# A nanobody against a RelE/StbE family toxin

Our starting design was a nanobody modelled against an addiction module toxin of the RelE/StbE family, from Pseudomonadota, with its CDR2 loop lying across a helix and a neighbouring strand.

The target sequence: MKRLQWDDRALADLEDIATYLAADSPNAARRVVGDIRAVALLLETSPLFGRKTSKPLVRKLVLFRRPYILTYAVEGDEVRILSVIHQRRNRH

The starting nanobody: EVQLVESGGGVVQPGGSLRLSCVASRILSENQPMAWYRQTPGNQRDWLATIISEEVMFYADSVKGRFTVSRDNAKNTVYLQMNSLRPEDTALYYCRDERRGYWGQGTLVTVSS

Predicted starting complex, target first:
Amino acid sequence: MKRLQWDDRALADLEDIATYLAADSPNAARRVVGDIRAVALLLETSPLFGRKTSKPLVRKLVLFRRPYILTYAVEGDEVRILSVIHQRRNRH
Amino acid sequence: EVQLVESGGGVVQPGGSLRLSCVASRILSENQPMAWYRQTPGNQRDWLATIISEEVMFYADSVKGRFTVSRDNAKNTVYLQMNSLRPEDTALYYCRDERRGYWGQGTLVTVSS
């Protein structure tokens, strides 16, 4: 099991997401933030779950229904969440 | 401590559909990650899909577009809808509590004419 850490940028990203969503729906903000945190916790036991990127040790996960990109690094005993970015896409 | 019971397996012709169910003995929390795996004889268990919530799901490339994972927290149940089944989908299918590491005993799916 790896030790989960959050970069300051990733925490700021979470706060921005929560603030943005809560303007319309506090319940949606809670659910989305909760889901992102649950995905990060999964990486403690499944650190290689995300796809490799061009940067060494850096992986990404795409959250399908709300395309957020969670970017993280795996190094030694640590999983470090680097950023959480909402990626704009046309919706179905 | 958590018991998981899969059901819904059976024999189906190629191109057919099945829906598997996994009932948990304890209440599933809102964001409890649950997953489906399958195993053929002589091989390791293959990951198929993970569901975090009704809004967040992940799929292996081999089943994307054909299988859908879903959950009903009121019934403590996770589902796997399998469509367009192929003979290579024949396997023992397992439900897993990903955070706690508990496995069900599996349900057999056989796809043959």

Numbering ran sequentially along each chain, not by an antibody scheme. The structures and the effect of every sequence change were inferred by computation, not measured.

The binder's F58 lay on a hydrophobic patch formed by the target's V39, F49, L61 and L63, flanked by binder I52 against V39 and W47 against F49. Binder N31 and S53 hydrogen-bonded to the target's D35, and framework D61 paired with the target's R51. Each mutant was compared with the parent sequence, the best design up to that point.

## The hydrophobic patch and its rim

Applied together to the starting design, N31S and V56L were predicted to favor binding. In CDR1, serine gave up the hydrogen bond to the target's D35. In CDR2, valine had touched only D35, whereas leucine also reached the target's V39, L63 and F64. That extra hydrophobic coverage was the likely benefit, though the swaps came as a pair. Both entered the parent sequence.

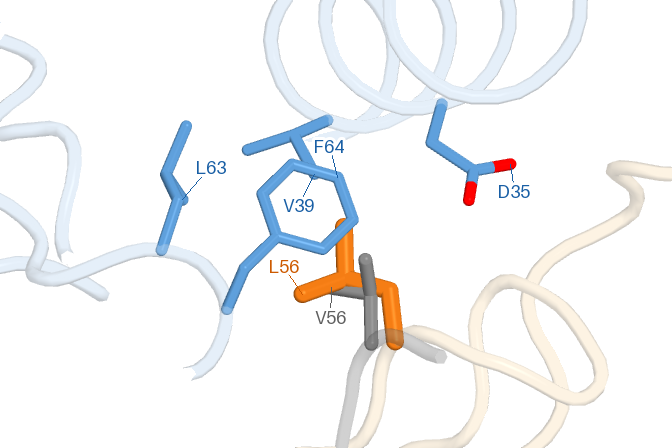
V56L beside the target's D35, V39, L63 and F64, with the old side chain gray, the new one orange and target residues blue. These views use one predicted model apiece and draw its polar contacts as dashes; some don't hold up in repeat predictions, and the text doesn't count them.

What R99Y did, basically, was leave predicted binding as it was. This CDR3 arginine had grazed the target's L41, and tyrosine settled against it more fully, apparently to little advantage. The parent sequence kept R99.

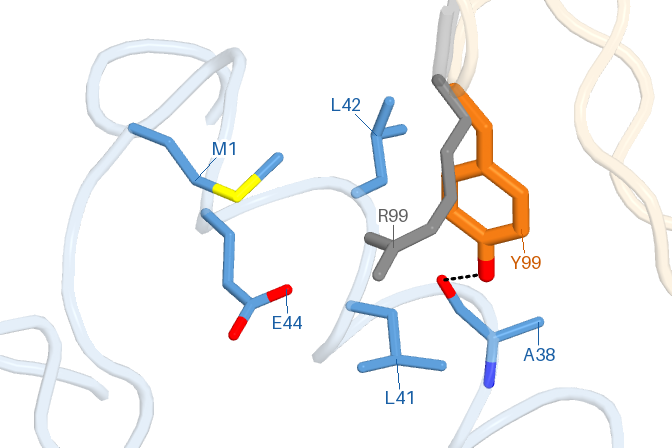
R99Y with the target's M1, A38, L41, L42 and E44.

Now, L56N: probably far looser than the parent sequence. Asparagine hydrogen-bonded to the target's D35 and the backbone of F64, but lost leucine's contacts with V39 and L63. Polar bonds seemingly made a poor trade for covering those greasy side chains, and L56 stayed.

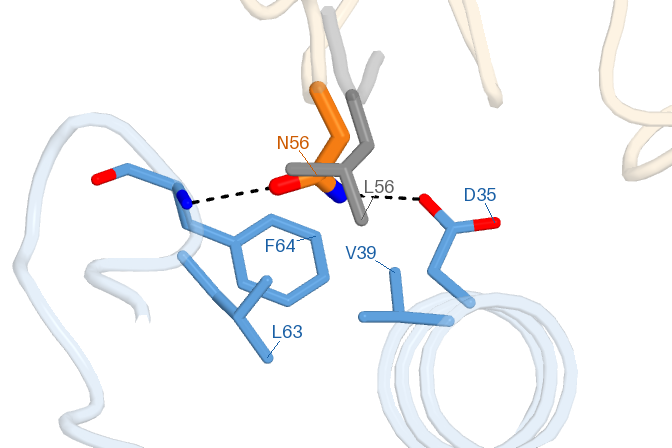
L56N with the target's D35, V39, L63 and F64.

The mutant with S53R and F58L, set against the parent sequence, was a roughly equivalent binder in the prediction. Arginine turned serine's hydrogen bond with the target's D35 into a salt bridge, but approached the target's positive R66. Leucine kept phenylalanine's contacts except the one with F49. Gains and losses may have cancelled, and neither swap was kept.

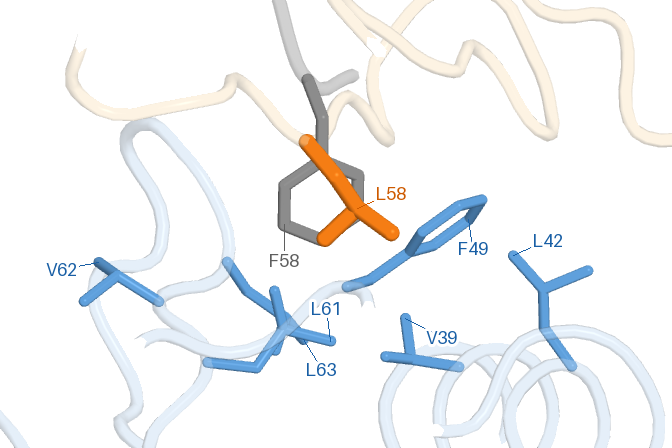
F58L with the target's V39, L42, F49, L61, V62 and L63.

## The helix face and the loops across it

Applied to the parent sequence, S31R and M57Q favored predicted binding. Serine had only brushed the helix. Arginine lay along the target's G34 and A38, formed a salt bridge with D35, and hydrogen-bonded to the backbone of the target's own R31. Neither residue at binder position 57 engaged the target consistently, so arginine looked the likelier contributor. Both swaps went forward.

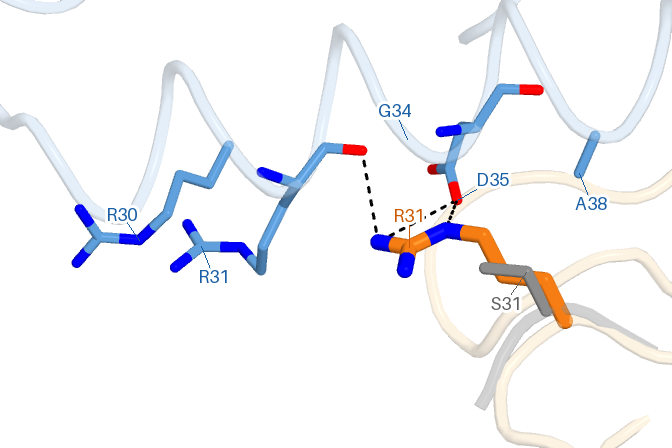
S31R with the target's R30, R31, G34, D35 and A38.

What L56Y and F58L did together was sharply reduce predicted binding. Both original residues had sat on the hydrophobic patch, and the mutant could not be placed reliably, so its contacts told us nothing. Since F58L had been tolerated in another pairing, the bulky tyrosine was the readier suspect. Both were dropped.

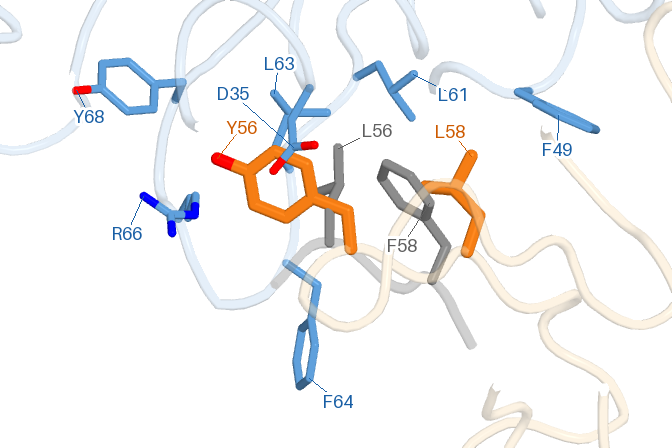
L56Y and F58L with the target's D35, F49, L61, L63, F64, R66 and Y68.

Next, G101L: probably tighter than the parent sequence. This CDR3 glycine had made no lasting contact, while leucine rested against the target's T45 at the end of the helix. It plausibly extended the buried surface, and it joined the parent sequence.

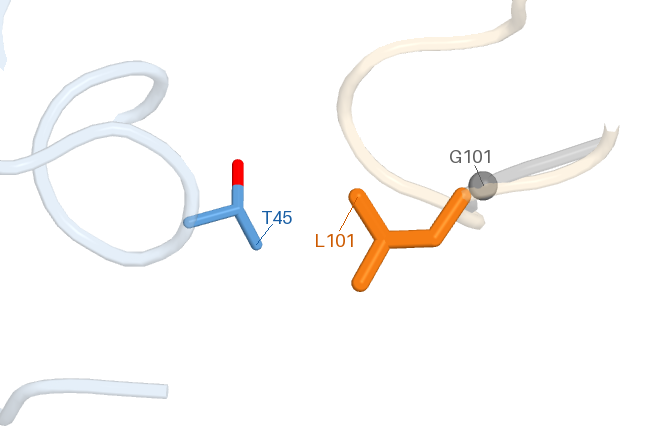
G101L with the target's T45.

The mutant carrying L56I and L101N was a much weaker predicted binder than the parent sequence. Isoleucine, which branches nearer the backbone than leucine, still met the target's D35 and L63 but missed V39 and F64. Asparagine let go of T45. Either loss could have mattered, and both leucines stayed.

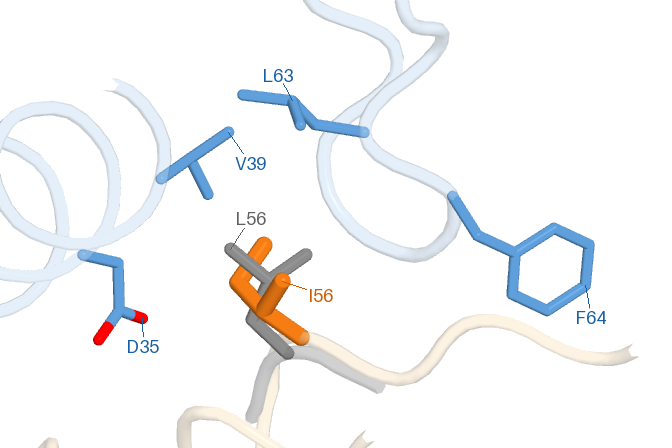
L56I with the target's D35, V39, L63 and F64.

Applied to the parent sequence, R31Y and L56Q were predicted to strongly disfavor binding. Tyrosine still covered the target's G34 and A38, but lost arginine's salt bridge and backbone hydrogen bond. Glutamine kept leucine's neighbours and bonded to the backbone of F64, yet put a polar group on a hydrophobic surface. Some CDR3 contacts disappeared too. Blame could not be apportioned, and neither swap was retained.

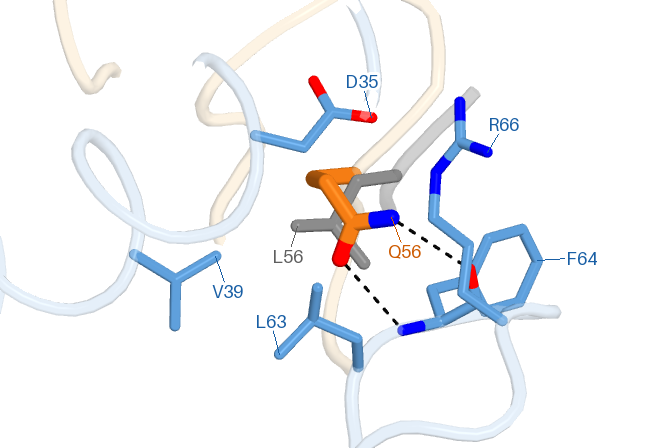
L56Q with the target's D35, V39, L63, F64 and R66.

## Around the target's D35

What R31P with T50S did was cut predicted binding steeply. Proline lost arginine's whole hold on the helix, and may also have constrained CDR1. At position 50, threonine had lightly touched the target's L42 and F49, and serine grazed only F49. The missing arginine seemed the larger loss, and the pair was discarded.

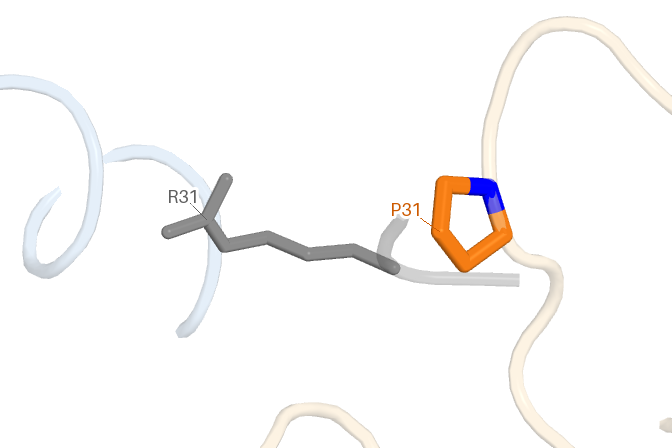
R31P, with the old binder laid onto the new pose and no target residue near enough to be drawn.

Take S53R on its own: probably far looser than the parent sequence. Arginine again replaced a hydrogen bond with a salt bridge to the target's D35, but now pressed against the target's positive R31. Binder E55 lost its salt bridge to that residue, and binder L56 left the target's L63. Unlike the earlier S53R mutant, this one also had arginine at binder position 31, so crowded positive charge may explain the difference. S53 stayed.

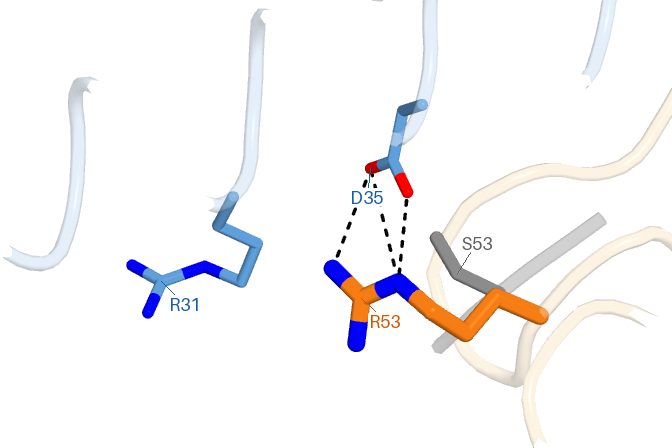
S53R with the target's R31 and D35.

The R31S mutant, set against the parent sequence, was computed to be a weaker binder. Serine merely skimmed the target's D35 and A38, without the salt bridge or backbone bond. Because Q57 remained in place, this reversal isolated the arginine's value, and we kept it.

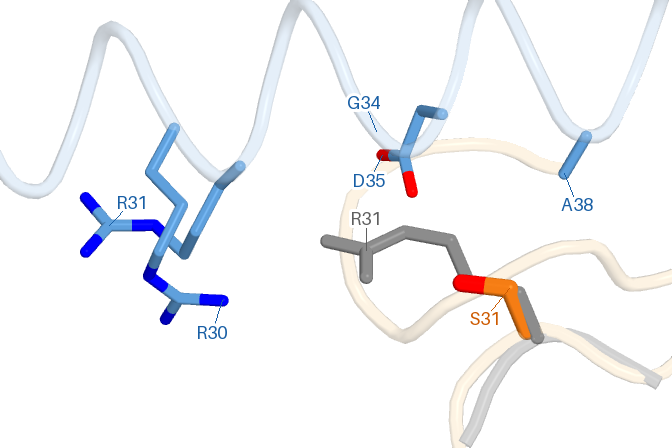
R31S with the target's R30, R31, G34, D35 and A38.

Applied to the parent sequence, S53V was expected to disfavor binding. Valine had no hydroxyl to bond with the target's D35 and hardly met it, while binder F58 lost touch with the target's V39. A small hydrogen-bond donor appeared to suit this spot, so serine remained.

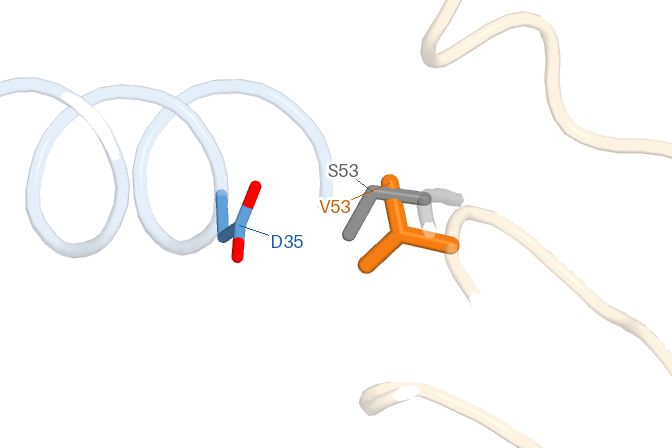
S53V with the target's D35.

## Along the helix, from D35 to L42

What P33S and T50Q did, basically, was greatly reduce predicted binding. The CDR1 proline had leaned on the target's L42, with threonine lightly touching L42 and F49. No trustworthy arrangement emerged for the mutant, so contacts could not explain the result. Losing proline's rigidity or crowding in a longer polar side chain were both possible causes. Neither swap was adopted.

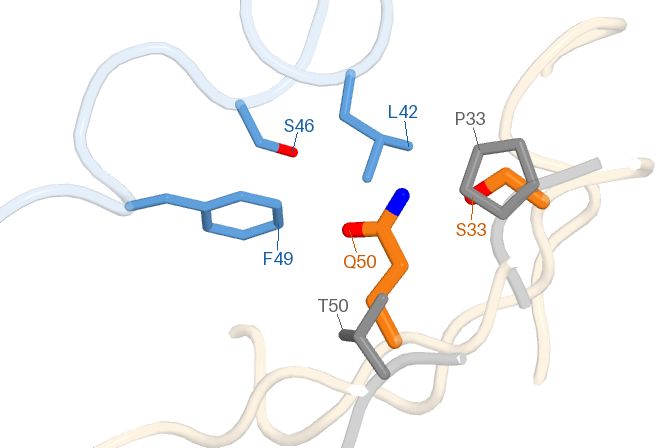
T50Q and P33S with the target's L42, S46 and F49.

Consider R31N: probably looser than the parent sequence. The original asparagine hydrogen-bonded to the target's D35 and touched A38, but lacked arginine's charge and its reach to G34 and the helix backbone. A neutral hydrogen bond apparently could not replace all that, so arginine stayed.

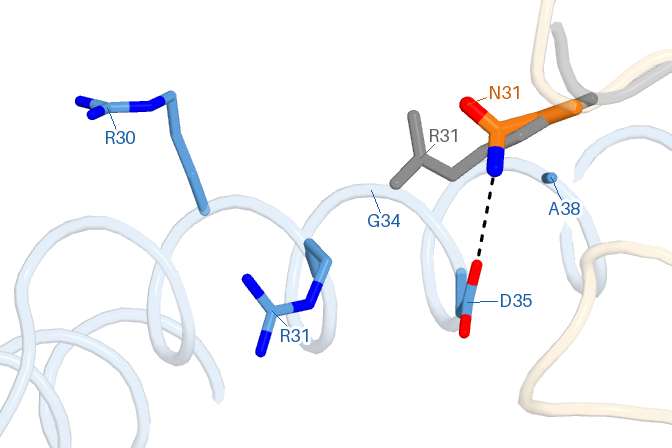
R31N with the target's R30, R31, G34, D35 and A38.

The mutant with I52V and L56V was a weaker predicted binder than the parent sequence. Valine at 52 kept the target's V39 and added A38. Valine at 56 retained only D35, giving up V39, L63 and F64, which made it the more plausible cause. Both swaps were left behind.

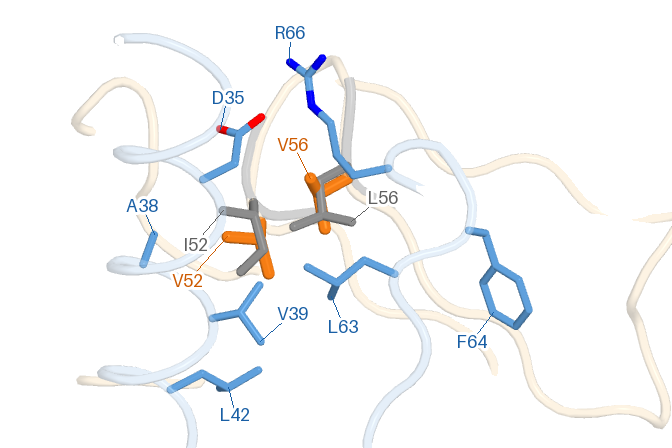
L56V and I52V with the target's D35, A38, V39, L42, L63, F64 and R66.

## The interface as a whole

The best design carried N31R, V56L, M57Q and G101L. It was predicted to bind far better than the start, with a confidently modelled interface.

Its sequence: EVQLVESGGGVVQPGGSLRLSCVASRILSERQPMAWYRQTPGNQRDWLATIISEELQFYADSVKGRFTVSRDNAKNTVYLQMNSLRPEDTALYYCRDERRLYWGQGTLVTVSS

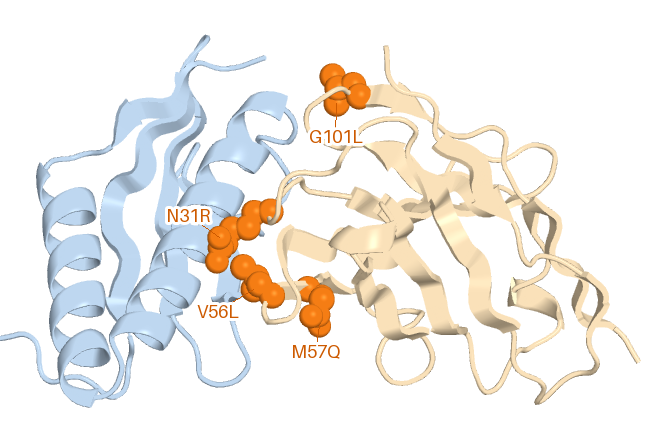
The final complex, with the target pale blue, the binder pale orange and side chains that differ from the start as orange spheres.

So what did this target want? The predictions favored hydrophobic cover for its V39, F49, L61, L63 and F64, supplied by binder L56 and F58 with I52 and W47 alongside. Leucine suited position 56, while asparagine alone was very costly, and shorter, beta-branched or aromatic replacements appeared only in poorer mutants.

At the target's D35, the predictions favored a long, positive arginine at binder position 31 and a small hydrogen-bonding serine at 53. They argued against a second arginine at 53, or a valine there.

Farther along the helix, they favored leucine at binder position 101 against the target's T45. Binder P33 and E98 covered the target's L42, and binder R99 met L41 and E44, although tyrosine at 99 had done about as well earlier. Changing P33 and T50 together was something to avoid, as was trading hydrophobic coverage for extra hydrogen bonds.